Substitutions in a minibinder designed against TsaE

The target was the tRNA threonylcarbamoyladenosine biosynthesis protein TsaE from Verrucomicrobiota.

Target sequence: MKLIQQWHAADSAATEQCGEEVARMLQGPMTIALLGEMGAGKTHWVKGFARALGYSGEVTSPTFALVQEYHGGRMPIFHFDLYRLQQAEEVLQLGWDDYCDQAGVMLVEWADLFPQLLPESRFVIKIEQENTGRKISLFQTTESSDPMS

Starting minibinder sequence: MRRVASFDDFLDALAELLGADFDDLRRAVSPDDIQERTIFAFPNFDPDDGGRDVYAVARRRYDRDGDVVDVDAEIYVRRR

Backbone model:
């Protein structure tokens, strides 16, 4: 993985602004792994990201929701939360492959639970608590970092 | 499969299927959690009967003016 950019977000508004900046970087469909502990600010990041893509609805973090679809922006957003799943097969049964084939953004919370399901080419957002605020890092995977393997 | 046409009926059906307290479900699931299409999962809710999963596909219902008026949902029970 290659570090692209890093932010310090002093509050939730700054976390939202970070999401907005990443959305403005997008050239087309993308899978984004959104990593961070519970309460790290992932929902605020998604709010900013979705708003910058033109989504005007609510963004929430429901306990039991696995997939939420946000439409109306310049690309649909498919927001997954894998926290409650126990097996990768459950993700596949949600229609994961069909979402991957659509021209949209896949936002995947708790994506590190099932890394084998993620496309090789993806963004990774990592939100970490600091003494004050959050450190937010954007990484990008490469298609092949070792072609001799 | 069970089909419901309101958010209150959705919670009633979940409470019945899960054997859960309705007030607990109301605290955990809000109408605002249902977007254009939202999939819910309640895994392994009946371990004494070999384990079951409840899945629900919920979506907003719109009136002629394009305003959200309620929720349509389909609820599935699957044995593990």
């Amino acid at each position: 993985m290659k570090l692209i950019q890093q932010w310090h977000a002093a509050d939730s508004a700054a976390t939202e602004q970070c999401g907005e900046e990443v959305a403005r970087m997008l050239q087309g469909p993308m899978t984004i792994a959104l990593l961070g502990e519970m309460g790290a600010g992932k929902t605020h990041w998604v709010k900013g990201f979705a708003r910058a893509l033109g989504y005007s609805g609510e963004v929430t973090s429901p306990t039991f929701a696995l997939v939420q679809e946000y439409h109306g922006g310049r690309m649909p957003i498919f927001h997954f939360d894998l926290y409650r799943l126990q097996q990768a097969e459950e993700v596949l049964q949600l229609g994961w492959d069909d979402y991957c084939d659509q021209a949209g953004v896949m936002l995947v919370e708790w994506a590190d639970l099932f890394p084998q399901l993620l496309p090789e080419s993806r963004f990774v957002i990592k939100i970490e608590q600091e003494n004050t605020g959050r450190k937010i890092s954007l990484f990008q995977t490469t298609e092949s970092s070792d072609p001799m393997s | 499969m069970r089909r419901v046409a309101s958010f209150d009926d959705f919670l009633d059906a979940l409470a019945e299927l899960l054997g859960a307290d309705f007030d607990d479900l109301r605290r955990a699931v809000s109408p605002d959690d249902i977007q254009e299409r939202t999939i819910f999962a309640f895994p392994n809710f009946d371990p004494d009967d070999g384990g079951r999963d409840v899945y629900a596909v919920a979506r907003r219902r719109y009136d002629r003016d394009g305003d959200v008026v309620d929720v349509d949902a389909e609820i599935y029970v699957r044995r593990r």

Every structure and every effect on binding described here was predicted by computation, and none was measured.

The first mutant carried Ala41Gln, in the second strand of the binder. No contacts could be assigned to Ala41, because the starting design could not be placed reliably on the target. The predicted affinity improved, and the mutant became the best design so far. Gln41 lay against target Leu66, and its main chain formed a hydrogen bond with that of target Phe64. Alanine could offer the same backbone bond, so the gain may have come from a longer side chain that covered Leu66 and was better suited to a strand.

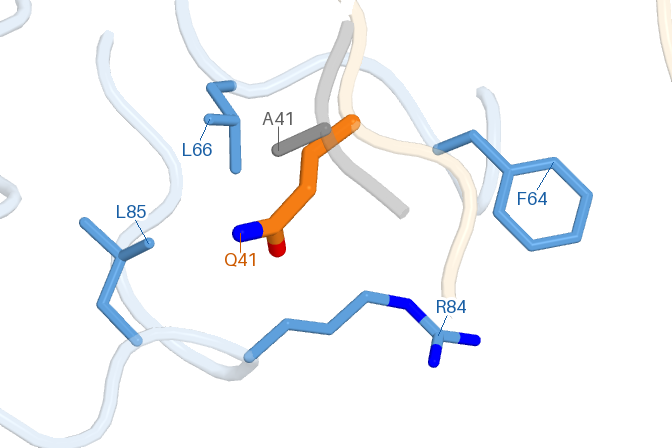
Ala41Gln beside target Phe64, Leu66, Arg84 and Leu85, with the old side chain in gray, the new one in orange and target residues in blue. Throughout, dashed lines are the polar contacts of just the one model drawn; the text goes by what most predictions agree on, which may be fewer bonds.

The next substitution, Thr38Asn, replaced a residue of the same strand that rested on target Gln68. Introduced into the binder, it gave a severely compromised predicted affinity and was discarded. The mutant had no dependable docked position. Threonine is branched at the beta carbon and favors an extended backbone, whereas asparagine is a poor strand former, so the substitution probably unsettled the binding strand.

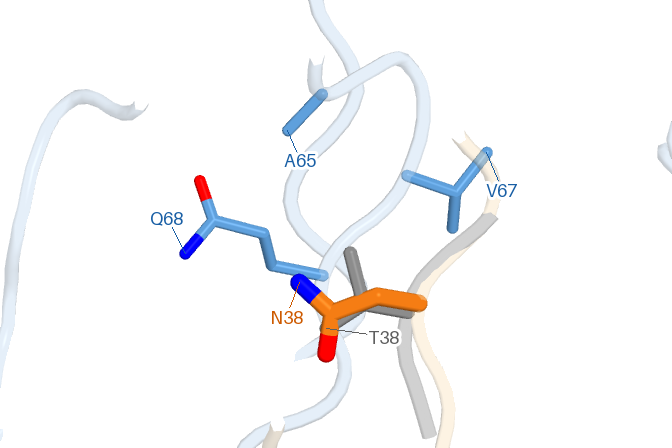
Thr38Asn with target Ala65, Val67 and Gln68.

The third mutant combined Ile39Tyr, Phe40Met and Tyr55Met. Binder Ile39 had paired its backbone with target Leu66 and Val67 and touched Val67 and Leu94. Binder Phe40 had covered target Phe64 and Ala65, while Tyr55, in the binder's third strand, only grazed target Leu66. Relative to the best design so far, the computed affinity was lowered, and the set was dropped. The complex could no longer be modelled with confidence. Tyrosine may have been too large for the isoleucine site, or methionine a poor substitute for a ring, but the effects could not be separated.

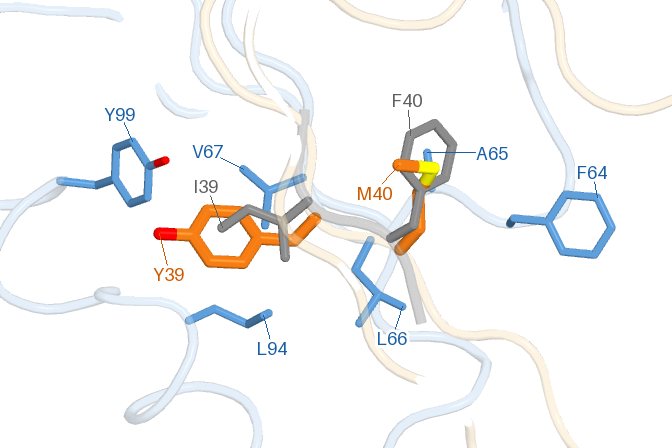
Ile39Tyr and Phe40Met among target Phe64, Ala65, Leu66, Val67, Leu94 and Tyr99.

Arg37Lys, Gln41Val and Pro43Tyr were tested together. Binder Arg37 had held target Glu69 through backbone pairing, close contact and a salt bridge, and had hydrogen-bonded to target Tyr99. Gln41 had met target Phe64 and Leu66, and Pro43, in the following loop, had leaned on Phe64. With these swapped in, the design ended up a weaker binder in the prediction and was not kept. Lys37 preserved the Glu69 interactions but lost Tyr99, and Val41 retained the contacts of glutamine. Tyr43 left Phe64 for target Arg84, hydrogen-bonding to its backbone and to target Glu90. These new bonds apparently did not make up for what was lost.

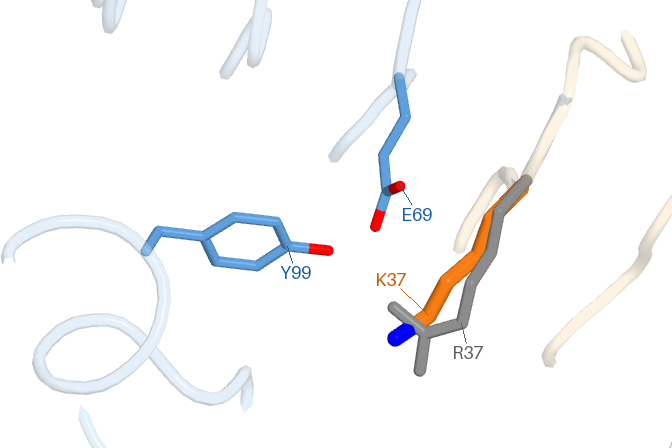
Arg37Lys with target Glu69 and Tyr99.

Another mutant carried Arg37Glu, Thr38Met and Pro43Arg, altering the binder's contacts with target Glu69 and Tyr99, with Gln68, and with Phe64, respectively. This variant was expected to leave the binder far less able to bind the target, and it was rejected. No trustworthy complex emerged. Glutamate at position 37 would replace a salt bridge with repulsion from Glu69, a plausible cause, although either accompanying substitution could have contributed.

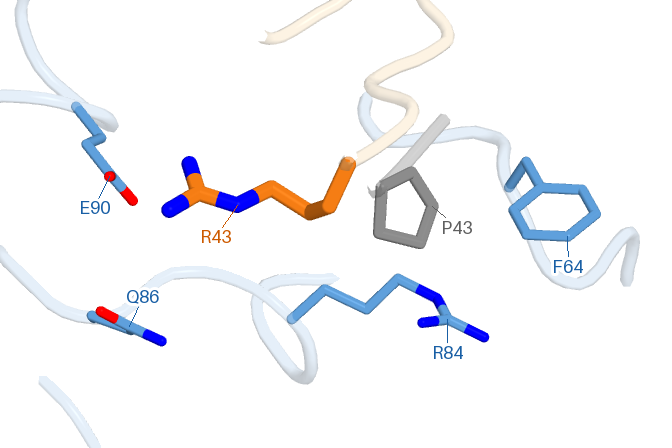
Pro43Arg near target Phe64, Arg84, Gln86 and Glu90, with the mutant superimposed on the earlier design's pose.

Ala28Glu, Asp33Ser and Phe40Leu came next. Ala28, in the binder's second helix, had only brushed target Phe64. Asp33, in the loop before the second strand, had hydrogen-bonded to target Thr60, touched Pro62 and made a hydrogen bond involving backbone with Gln68. Phe40 had lain over target Phe64 and Ala65. The modelled mutant engaged the target less strongly than the best design so far and was set aside. Glu28 gained a hydrogen bond to target Thr63 and, along with binder Val29, pressed against Phe64. Leu40 kept the partners of phenylalanine, but Ser33 retained only Pro62. The bonds lost at position 33 were the most visible cost, though the smaller leucine may also have mattered.

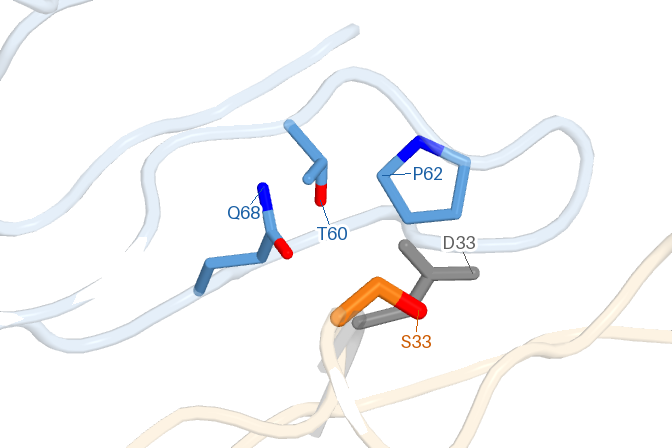
Asp33Ser with target Thr60, Pro62 and Gln68.

The seventh mutant contained Phe42Leu, Phe45Pro and Arg80Glu. Binder Phe42, in the second strand, and Phe45, in the loop beyond it, had both contacted target Phe64, while the terminal Arg80 had only skimmed target Gln86. The predicted affinity fell sharply, and none of the substitutions was retained. The binder's placement became uncertain. Removing both aromatic neighbors of Phe64 probably dismantled a hydrophobic cluster, but the charge reversal at position 80 could not be excluded as a cause.

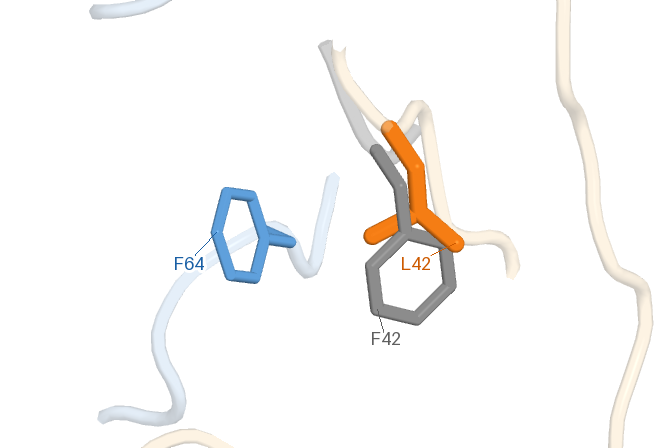
Phe42Leu beside target Phe64.

Asp32Pro altered a binder loop residue that had made only glancing contact with target Glu58 and Thr60. Once introduced, it gave an improved computed affinity, and the mutant became the best design so far. Pro32 settled against Glu58, while binder Ile39 lost its contact with target Leu94. The substitution removed a negative charge beside an acidic target residue and may also have stiffened the loop, either of which could explain the gain.

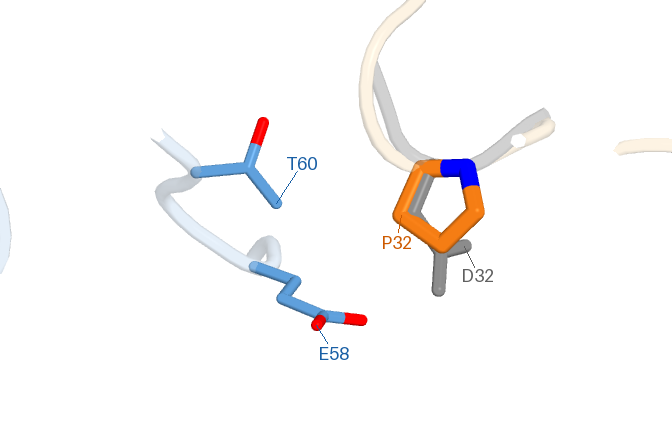
Asp32Pro with target Glu58 and Thr60.

The following mutant combined Phe22Arg, Ala28Glu and Glu36Tyr. In the binder's second helix, Phe22 had no persistent target contact and Ala28 now touched target Phe64. Glu36, in the second strand, had paired its backbone with target Glu69 and rested on His71. Relative to the best design so far, the predicted affinity was raised, and all three substitutions were carried forward. Arg22 made no lasting contact, Glu28 added a hydrogen bond to target Thr63 while still touching Phe64, and Tyr36 kept the partners of glutamate. Binder Gln41 also gained a backbone-mediated hydrogen bond with target Arg84. The Thr63 bond, a ring against His71 and the removal of an acid near Glu69 were all possible contributors.

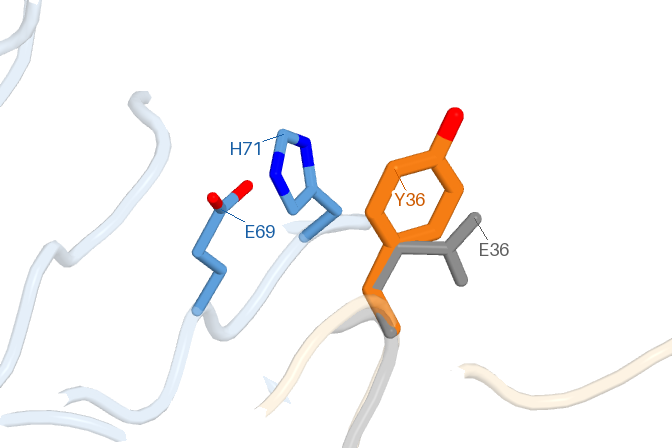
Glu36Tyr with target Glu69 and His71.

Tyr36Pro then replaced the tyrosine that lay on target His71 and shared a backbone hydrogen bond with Glu69. With proline swapped in, the design was predicted to be a much weaker binder, and tyrosine was kept. Pro36 still reached His71, but the bond to Glu69 disappeared. Proline has no amide hydrogen to donate and fits poorly in a strand, so it probably broke the pairing at this end.

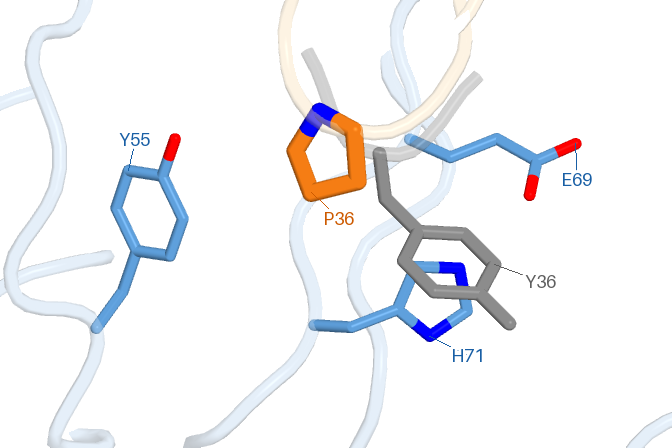
Tyr36Pro with target Tyr55, Glu69 and His71.

Tyr36Pro was also tested with Gln41Leu and Asp67Asn. Binder Tyr36 had engaged target Glu69 and His71, Gln41 had engaged target Phe64, Leu66 and Arg84, and the binder loop residue Asp67 had no regular partner. This variant was expected to be far less able to bind, and it was abandoned. Pro36 made only faint contact with Glu69 and His71, Leu41 kept Phe64 and Leu66 but lost Arg84, and Asn67 stayed out of the interface. Since proline alone had caused a large loss, little could be concluded about the other two substitutions.

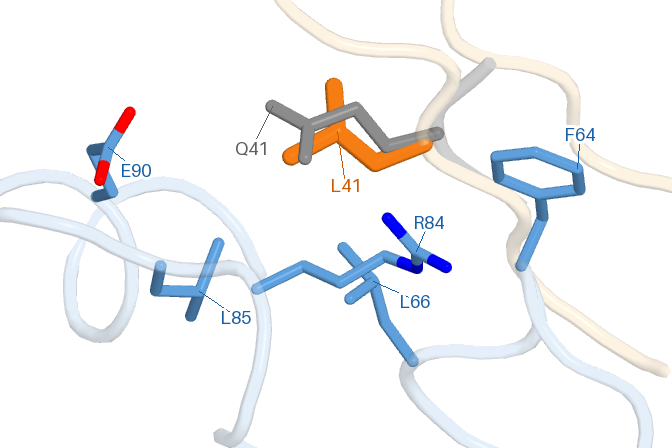
Gln41Leu among target Phe64, Leu66, Arg84, Leu85 and Glu90.

Arg80Leu changed the binder's last residue, which had only a marginal contact with target Gln86. In the model, the mutant engaged the target about as strongly as the best design so far, which remained in place. Leu80 found no stable partner, and binder Gln41 lost its bond to target Arg84. Neither that bond nor the terminal arginine seemed to contribute much.

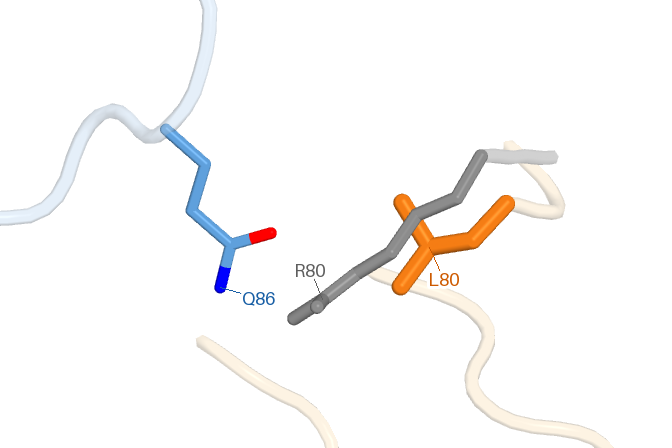
Arg80Leu near target Gln86.

Tyr36Ser put a small polar side chain where the binder's ring had met target His71, beside the backbone bond to Glu69. The predicted affinity was compromised, and the substitution was not adopted. Ser36 preserved both interactions and even added a hydrogen bond to the backbone of His71. This suggested that the broad surface of tyrosine, or its preference for strands, was worth more than an extra polar bond.

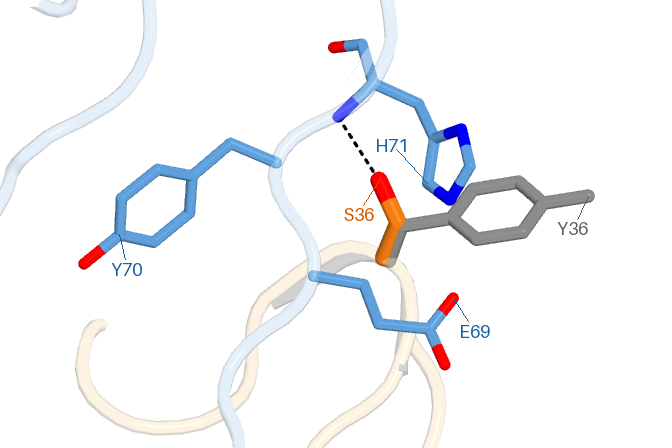
Tyr36Ser with target Glu69, Tyr70 and His71.

Phe40Trp enlarged the binder ring that covered target Phe64 and Ala65. It gave a greatly reduced computed affinity, so phenylalanine stayed. Trp40 touched the same residues, but the surroundings shifted: binder Glu28 gained a hydrogen bond to the backbone of target Thr63, Tyr36 came against target Glu69, and binder Gln35 lost contact with target Gln68. The larger indole may have strained a closely fitted site, although the contacts alone did not explain so large a loss.

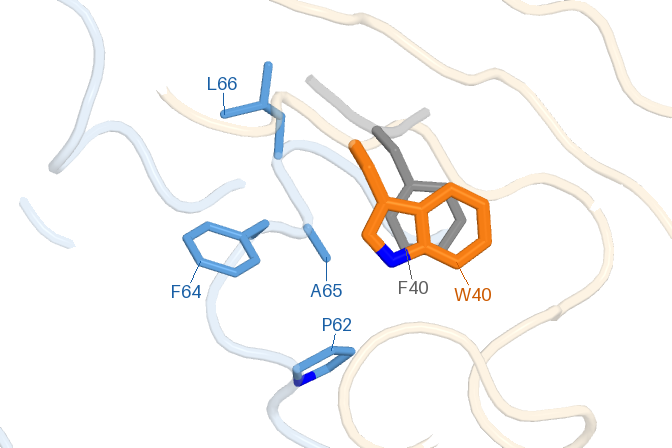
Phe40Trp among target Pro62, Phe64, Ala65 and Leu66.

Gly50Pro lay in a binder loop, where glycine had made no sustained contact with the target. Relative to the best design so far, the predicted affinity was raised, and the proline was carried forward. Pro50 made no sustained contact either, so the interface offered no explanation. Replacing flexible glycine with proline may have steadied the loop between the second and third strands.

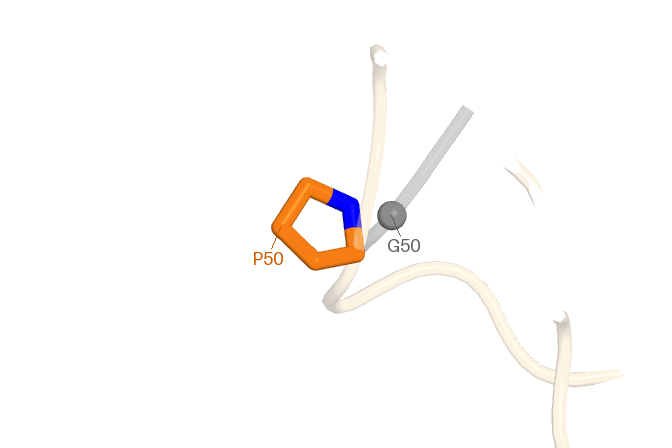
Gly50Pro, with no target residue close enough to be drawn.

Asp33Ser was tested alone, replacing the binder aspartate that contacted target Thr60, Pro62 and Gln68. With serine swapped in, the design ended up a weaker predicted binder, and aspartate was retained. As before, Ser33 kept only Pro62, losing the hydrogen bonds to Thr60 and Gln68. The longer, charged side chain probably reached Thr60 and held the loop in position, and its loss could account for at least part of the earlier decline with Ala28Glu and Phe40Leu.

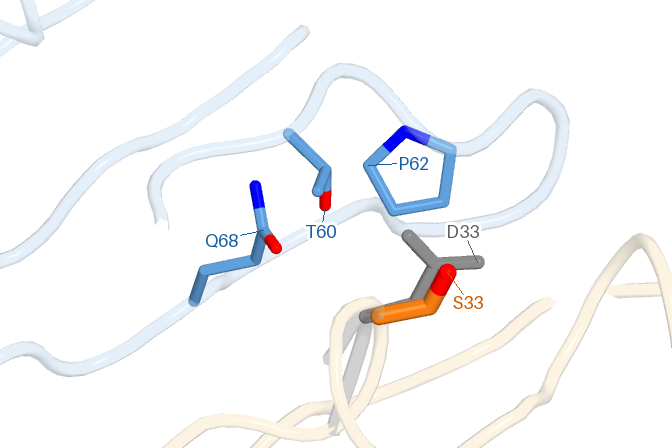
Asp33Ser as a single substitution, with target Thr60, Pro62 and Gln68.

The best design overall carried Phe22Arg, Ala28Glu, Asp32Pro, Glu36Tyr, Ala41Gln and Gly50Pro. Its predicted binding was far better than that of the starting design, and its interface was modelled with confidence.

Final minibinder sequence: MRRVASFDDFLDALAELLGADRDDLRREVSPPDIQYRTIFQFPNFDPDDPGRDVYAVARRRYDRDGDVVDVDAEIYVRRR

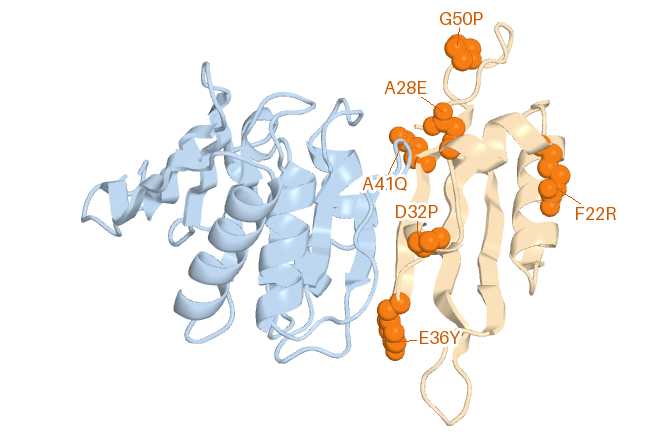
The final complex, with the target in pale blue, the binder in pale orange and the side chains that differ from the start as orange spheres.

The predictions favored a binder whose strand, from positions 36 to 41, paired with the target backbone from Phe64 to Glu69. Along this strand they favored tyrosine at 36 against target His71, threonine at 38 against Gln68, and glutamine over alanine at 41 against Leu66. Arginine at 37, reaching target Glu69 and Tyr99, and isoleucine at 39, against Val67, were also retained, though they were varied only in combinations. Target Phe64 formed the hydrophobic center, surrounded by binder Phe40, Phe42 and Pro43, with Glu28 alongside bonding to target Thr63. In the loop before the strand, the models preferred proline at 32 beside target Glu58 and aspartate at 33 for Thr60. Binder Gln35 and Arg60 also hydrogen-bonded to target Tyr55, but were never varied. Away from the interface proline was favored at 50, while position 80 tolerated leucine.

The predictions argued against proline or serine at 36, asparagine at 38, tryptophan at 40 and serine at 33. With less certainty, they also discouraged an acid facing target Glu69 and the removal of aromatic rings around target Phe64.